# Reading a minibinder's interface with a VapC family toxin

The starting design is a helical minibinder of 63 residues that sits against a mostly helical patch of its target, a type II toxin-antitoxin system VapC family toxin from a Candidatus Lokiarchaeota archaeon.

Target: MLLTIDSQIWIYYFDPNAKENKNVEKWFEGILAKEEIMLSSIIPLEVAHNLYAVPDLDKLSTENLILKWVTQENITFIPVDTNIMLLALELLKANRSKGIGGRDCLILASMLAKDVEALVTHDKNLLKITSLLRIDPVFVPPLILNKGEEFNDSTFVSKKN

Starting binder: MALSYAREAIENASPEELARVIEEAREMLDNLRRAQKRNPGSEGIRDMVEDAERILRDAEARQ

A model of the two together, with the target as the first chain:
């Protein structure tokens, strides 16, 4: 299955002090060797920005980790070209009042351009996009929302423990 | 010039830290060389390999 994995999920995975780390690590055990991952080029920039801001993470080790990650064979990075930029601008107009920002629209545009239909995220607004298969690995077991399935905020509260 | 945290770590390494810094630089170089094989036309990866090689040479010269 072809996946886009949102920046926050990667941040939870790479930060051993994140409370979500264990759940995300467990989910990744079955994924990284088996699934093809396609990411907008904005995702590694967001992840690096956040990891270098974590006080307890050694900067040399973090630089090494990021280089290993961005050069992994099973991960394809989608550049922002003119086509994707124009798609993101259209998605922004379509999603203006839904709490979906410019960075989200860039990610969604890259997914649309490459026919990626599965989004792995913990963002409530992205979980509400019913045109996608959505996976939230912070839940135990992982929350899986098929196309057309609605996300409900009460699901968030009842499954968090 | 790329790999700025590796460069800084080399410049500031105590004798006790130098072995760790060299090990990290070797891991970076090995990874970049594998990436270069997969992307032989990439100028960016080539430049990073050259930077990692220079960093490692400088660190090993201090041993």
């Amino acid at each position: 299955m072809l996946l886009t994995i949102d920046s926050q999920i990667w941040i939870y995975y790479f930060d051993p002090n994140a409370k979500e780390n264990k759940n995300v690590e467990k989910w990744f055990e079955g994924i990284l060797a088996k699934e093809e991952i396609m990411l907008s080029s904005i995702i590694p920039l967001e992840v690096a920005h956040n990891l270098y801001a974590v006080p307890d993470l050694d900067k040399l080790s973090t630089e090494n980790l990021i280089l290993k990650w961005v050069t992994q064979e099973n991960i394809t990075f989608i550049p922002v070209d003119t086509n994707i930029m124009l798609l993101a601008l259209e998605l922004l107009k379509a999603n203006r009042s839904k709490g979906i920002g410019g960075r989200d629209c860039l990610i969604l545009a890259s997914m649309l351009a490459k026919d990626v239909e599965a989004l792995v995220t913990h963002d409530k607004n992205l979980l509400k996009i019913t045109s996608l298969l959505r996976i939230d690995p912070v839940f135990v077991p992982p929350l899986i929302l098929n196309k057309g399935e609605e996300f409900n905020d009460s699901t968030f509260v009842s499954k968090k423990n | 010039m790329a790999l700025s945290y590796a460069r800084e770590a080399i410049e500031n390494a105590s004798p006790e830290e130098l072995a760790r810094v060299i090990e990290e630089a070797r891991e970076m170089l090995d990874n970049l060389r594998r990436a270069q094989k997969r992307n032989p036309g990439s100028e960016g990866i080539r430049d990073m390999v050259e930077d990692a090689e220079r960093i490692l040479r400088d660190a090993e010269a201090r041993q």

At the start of the binder's first helix, the backbone of S4, Y5 and A6 hydrogen-bonds to target E63. The second helix runs along the target from D58 to E73, laying M28 against target E63, N64 and L67. The third helix reaches target L67 through M48.

All structures and binding outcomes here come from computation, not measurement. Every swap is in the binder and is made on the baseline, the best design up to that point.

## 1. A35->Y

Binder A35, in the second helix, rests against target T71. Would A35->Y disrupt binding?

No, it is predicted to enhance binding, and Y35 joins the baseline. The tyrosine still meets T71, while binder N31 loses its hydrogen bonds to target L67 and T71. The ring may cover T71 more fully than a methyl group can.

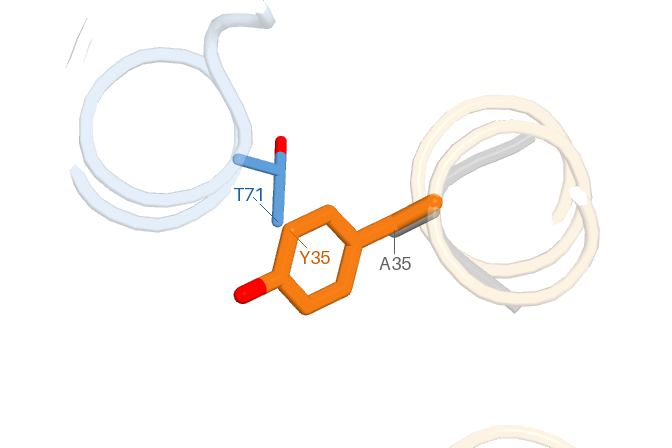
A35->Y beside target T71, with the old side chain gray, the new one orange and the target residue blue. Here and below, any dashes link polar atoms that lie close in one sampled model; a bond that most other predictions lack is treated as absent in the text.

## 2. A6->E

Binder A6 offers its backbone to target E63. Would the A6->E variant be a stronger or a weaker candidate?

Far weaker, the prediction suggests, and it is dropped. No reliable bound arrangement emerges, so its contacts cannot be read. A longer, negative side chain may crowd this spot and repel E63.

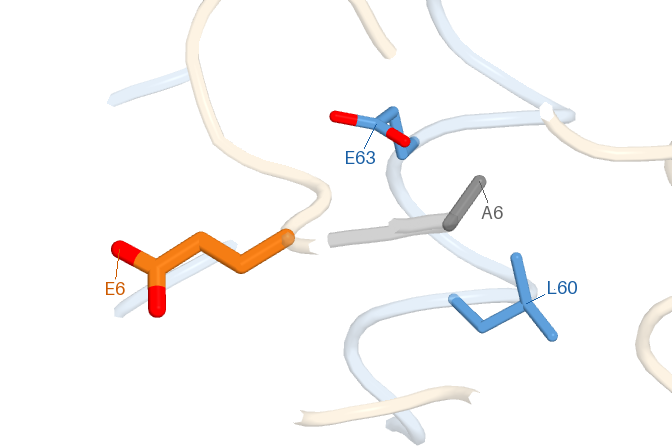
A6->E laid onto the earlier design's pose, with target L60 and E63.

## 3. D51->E

Binder D51, in the third helix, makes no lasting contact with the target. Does D51->E improve binding?

Yes, the modelled binding improves, and E51 is kept. The glutamate has the same charge and a longer reach but finds no regular target partner either, so the contacts do not explain the gain.

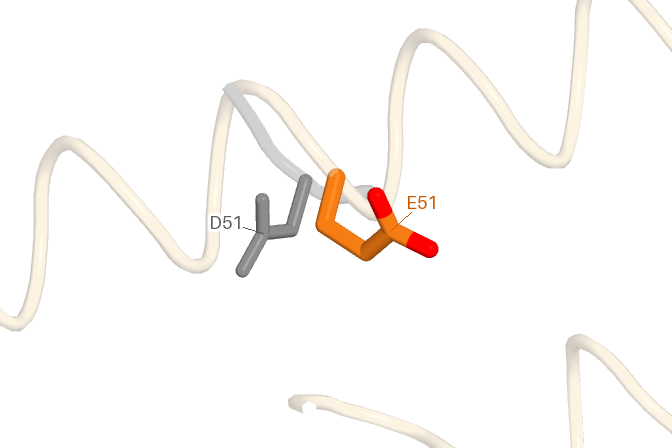
D51->E, with no target residue near enough to draw.

## 4. Y35->S

Binder Y35 lies against target T71. Would Y35->S hurt the binder's grip?

Yes, it is expected to weaken binding, so tyrosine stays. Serine still touches T71, and binder N31 regains its hydrogen bond to that residue. Together with the alanine comparison, this suggests that the large ring is worth more than that bond.

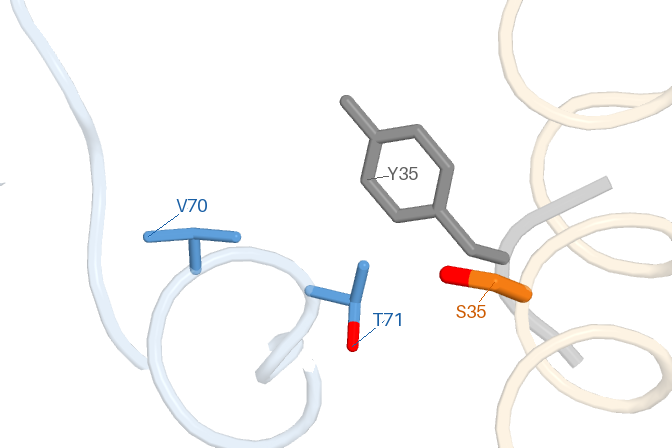
Y35->S next to target V70 and T71.

## 5. N31->I + R38->E

In the second helix, binder N31 leans on target K68, while binder R38 hydrogen-bonds to the backbone of target T71 and forms a salt bridge with E73. Where does N31->I + R38->E land relative to the baseline?

Far below it in predicted binding, and neither swap is kept. I31 contacts target L67, K68 and T71, and binder E27 gains a salt bridge to K68, but E38 puts a negative charge near target E73. Turning attraction into repulsion is a likely cost, though the swaps are not tested separately.

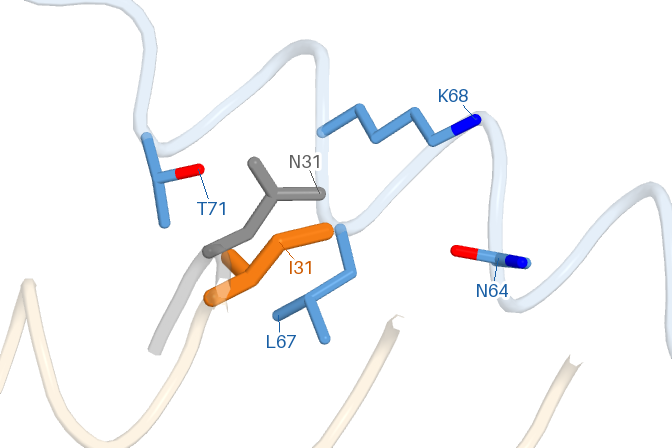
N31->I among target N64, L67, K68 and T71.

## 6. E27->V

Binder E27, midway along the second helix, hydrogen-bonds to target N64. What does E27->V do to affinity?

Computed affinity falls sharply, and E27 stays. Valine only grazes N64, and new hydrogen bonds from binder E24 and N31 do not compensate. Removing an acidic group from a polar patch near the positive target K68 may be the problem.

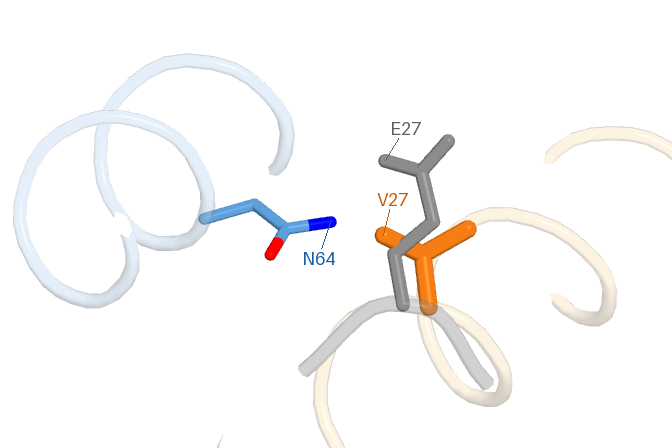
E27->V beside target N64.

## 7. D47->R

Binder D47, in the third helix, has no consistent target partner. Would D47->R disrupt binding?

No, predicted binding looks undisturbed, and the baseline is unchanged. Arginine does not engage the target either, which probably explains why reversing this charge matters so little.

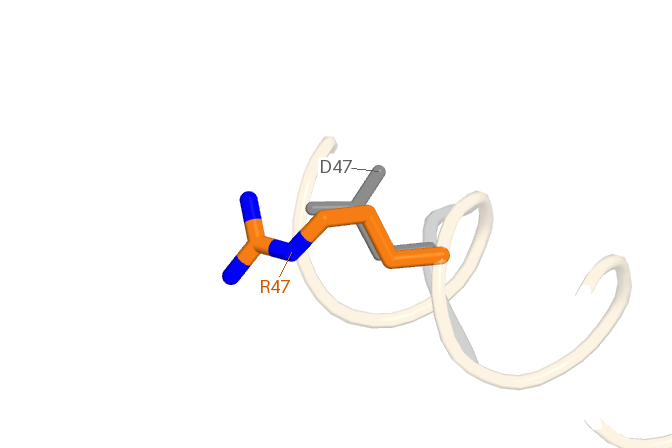
D47->R, with no target residue within drawing range.

## 8. V21->P + I55->L

Binder V21, early in the second helix, touches target L60, while I55 in the third helix is off the interface. Would V21->P + I55->L make a stronger or a weaker candidate?

Stronger, by prediction, and both swaps carry forward. Proline keeps the L60 contact, and L55 remains off the interface. Binder R20 gains a hydrogen bond to target S61, while binder A9 leaves L60. Proline's rigid ring may adjust how the helix sits, but either swap could be responsible.

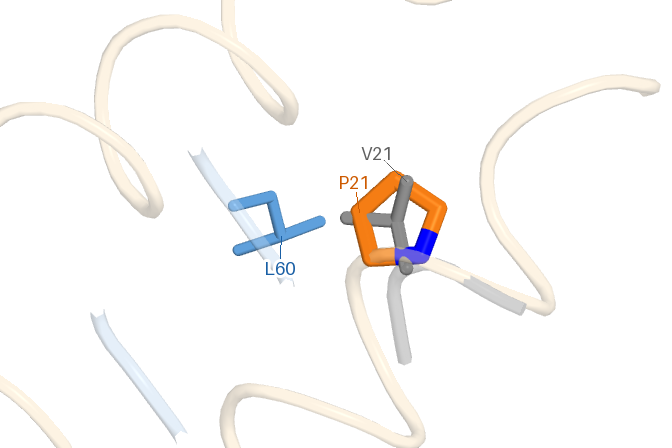
V21->P against target L60.

## 9. A25->V + L32->A

In the second helix, binder A25 has no regular target contact, and binder L32 presses on target L67. Does A25->V + L32->A represent an improvement?

Yes, predicted binding improves, and both enter the baseline. V25 does not engage the target, and A32 only brushes L67. Elsewhere, binder L3 meets target E63, and binder A9 returns to target L60. Redistributing bulk may help the first helix settle, although neither swap can be credited alone.

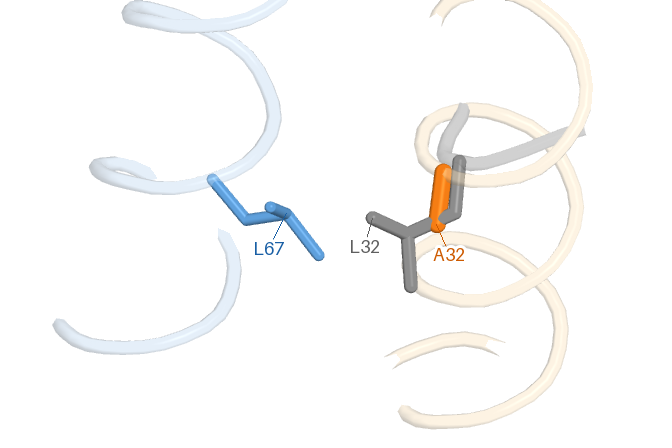
L32->A near target L67.

## 10. E24->R

Binder E24, in the second helix, lies on target L60 and hydrogen-bonds to S61 and N64. Would E24->R hurt the binder's grip?

Yes, modelled binding is much weaker, so E24 stays. Arginine touches L60 and N64 but loses the hydrogen bonds, and binder L3 slips off target E63. The site appears to suit a carboxylate that accepts hydrogen bonds, a role arginine's side chain cannot fill.

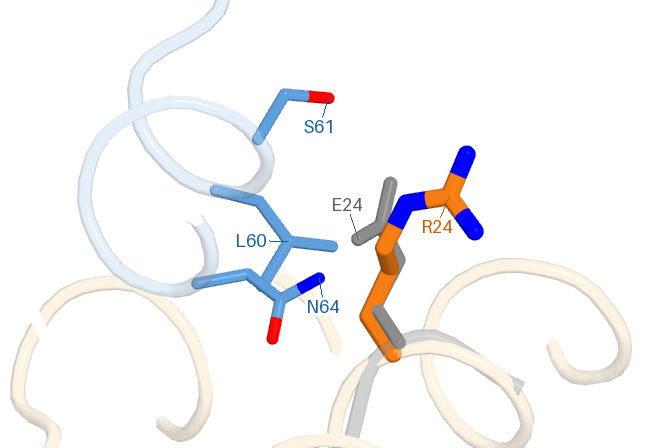
E24->R with target L60, S61 and N64.

## 11. N31->D

Binder N31 sits against target K68. Where does the N31->D variant land relative to the baseline?

On par in the prediction, so N31 remains. Aspartate keeps the contact and adds a salt bridge to K68. An exposed ion pair may gain little because water already solvates both charges well.

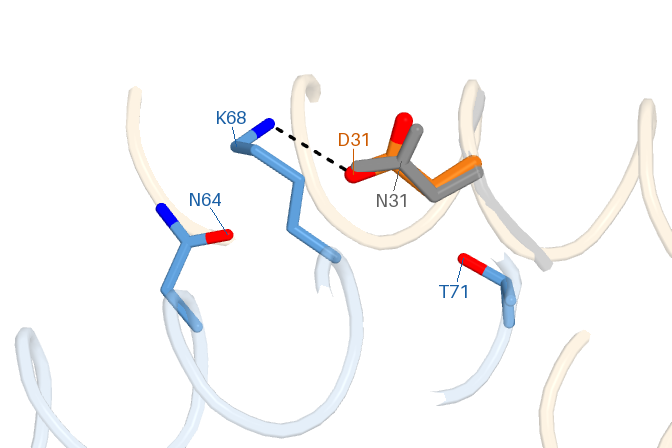
N31->D near target N64, K68 and T71.

## 12. R20->H + E27->S

Binder R20 forms a salt bridge with target D58 and a hydrogen bond to S61, while binder E27 bonds to target N64. How does R20->H + E27->S affect affinity?

Predicted affinity decreases, and the pair is set aside. S27 still bonds to N64, but H20 only skims target L60 and S61, and binder E24 loses its bond to S61. The broken salt bridge, the missing charge at position 27, or both could account for the decline.

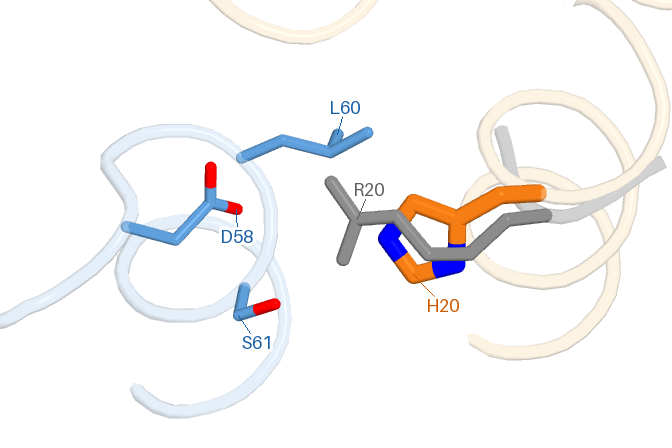
R20->H beside target D58, L60 and S61.

## 13. Y5->W + A6->H

Binder Y5 nestles against target Y52, K59 and E63, and its backbone, like that of A6, bonds to E63. Would Y5->W + A6->H disrupt binding?

Yes, computed binding is badly disrupted, and the baseline stands. W5 also reaches target L57, while H6 touches target L60, E63 and N64 and adds a hydrogen bond to E63. However, binder P21 and E24 lose contact with L60. The added bulk may wedge the second helix away, though each swap's share is unknown.

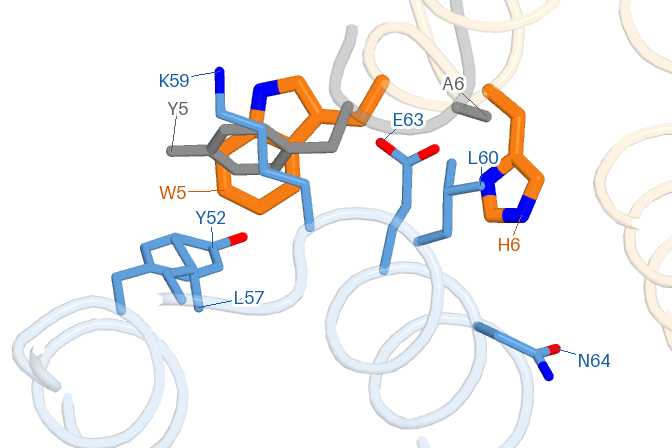
Y5->W + A6->H among target Y52, L57, K59, L60, E63 and N64.

## 14. Y5->W + Y35->L

Binder Y5 touches target Y52, K59 and E63, and binder Y35 covers target T71. Would Y5->W + Y35->L be a stronger or a weaker candidate?

Weaker, it seems from the prediction, so both tyrosines stay. W5 adds contacts with target L57 and T62, L35 still meets T71, and binder E8 pairs with target K59. Yet binder R20 and E24 lose their hydrogen bonds to target S61. That loss may outweigh the gains, and either swap could cause it.

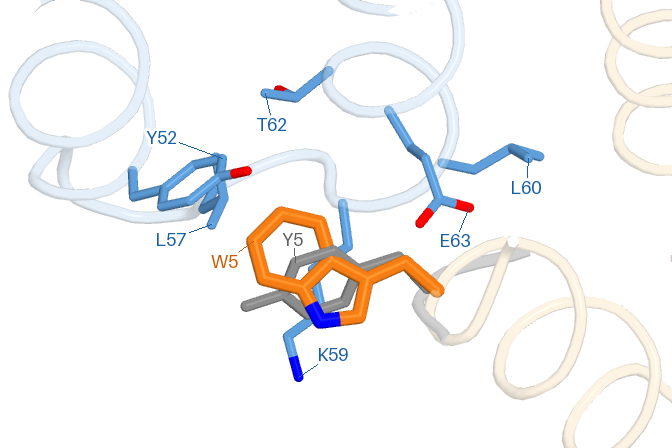
Y5->W with target Y52, L57, K59, L60, T62 and E63.

## 15. S4->D + E27->Y

Binder S4 bonds through its backbone to target E63, and binder E27 touches and bonds to target N64. Does S4->D + E27->Y improve binding?

No, it is a large predicted regression and is discarded. D4 keeps the backbone bond, and Y27 contacts N64 and hydrogen-bonds to target K68, but binder A9 and P21 lift off target L60. A new negative charge near E63 and a lost one near K68 are both plausible causes.

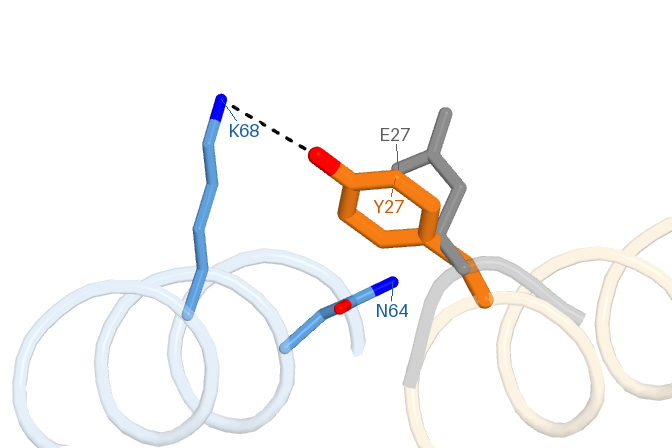
E27->Y beside target N64 and K68.

## 16. E27->D + N31->D

Binder E27 bonds to target N64, and binder N31 rests on target K68. Would E27->D + N31->D loosen the binder's grip?

No, binding is expected to hold steady, and the baseline is retained. The shorter D27 scarcely reaches N64, while D31 forms a salt bridge with K68. Since N31->D alone is also neutral, negative charge at position 27 may matter more than the bond to N64.

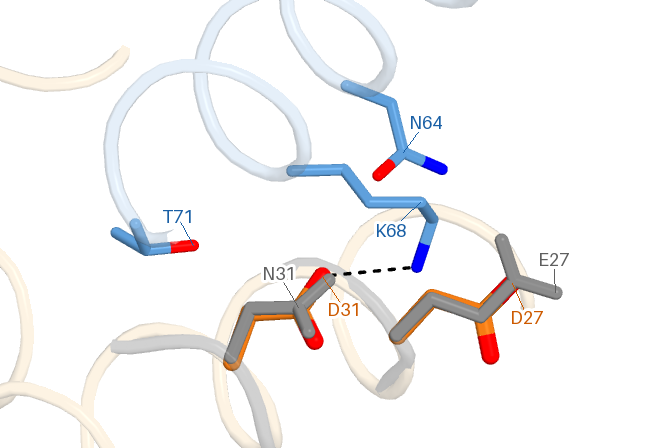
E27->D + N31->D near target N64, K68 and T71.

## 17. A6->N + A9->V

In the first helix, binder A6 makes its backbone bond to target E63, and binder A9 touches target L60. Where does A6->N + A9->V land against the baseline?

Far below it in modelled binding, so both alanines stay. Both new side chains touch L60, and N6 adds hydrogen bonds to target E63 and N64, but binder R20 loses its links to target D58 and S61. Larger residues here may displace the neighboring helix, although the two swaps cannot be separated.

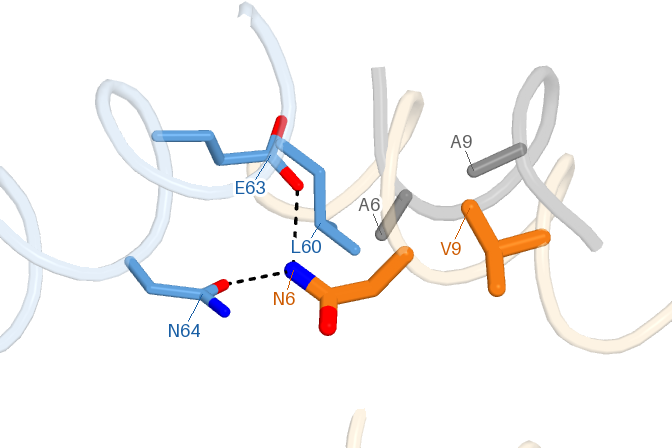
A6->N + A9->V with target L60, E63 and N64.

## 18. Y5->F

The ring of binder Y5 lies among target Y52, K59 and E63. What effect does Y5->F have on affinity?

There is no discernible effect on predicted affinity, and Y5 stays. Phenylalanine preserves the same contacts, including the backbone bond to E63, which suggests that the hydroxyl contributes little.

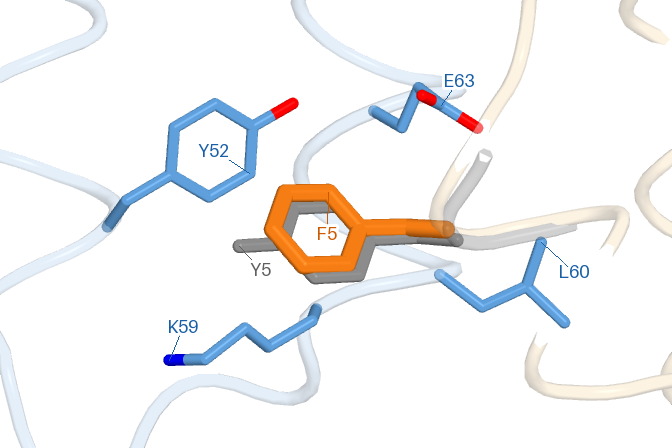
Y5->F among target Y52, K59, L60 and E63.

## The resulting design

The best design carries V21->P + A25->V + L32->A + A35->Y + D51->E + I55->L. It is predicted to bind far better than the starting design, and its interface is modelled with confidence.

Final binder: MALSYAREAIENASPEELARPIEEVREMLDNARRYQKRNPGSEGIRDMVEEAERLLRDAEARQ

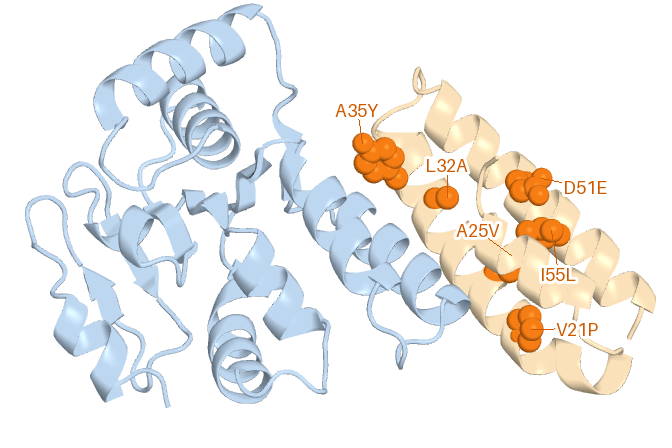
The final complex, with the target pale blue, the binder pale orange and side chains that differ from the start as orange spheres.

## What this target wants from a binder

The predictions favor a first helix that presents the backbone of positions 4 to 6 to target E63. Tyrosine and phenylalanine serve equally at position 5, and alanine is preferred at 6. Every variant with a larger residue at 6 fares much worse, and both with tryptophan at 5 lose ground, though only A6->E is tested alone.

Along the second helix, they favor arginine at 20 facing target D58 and S61, glutamate at 24 bonding to target S61 and N64, and an acidic residue at 27. Binder M28, never varied, lies against target E63, N64 and L67. Position 31 accepts asparagine or aspartate, tyrosine at 35 beats alanine and serine against target T71, and arginine at 38 appears to suit target E73.

The predictions argue against a positive charge at 24, a hydrophobic residue at 27 and, less certainly, a negative charge at 38. They also discourage adding contacts in one place at the expense of those around target D58, L60 and S61.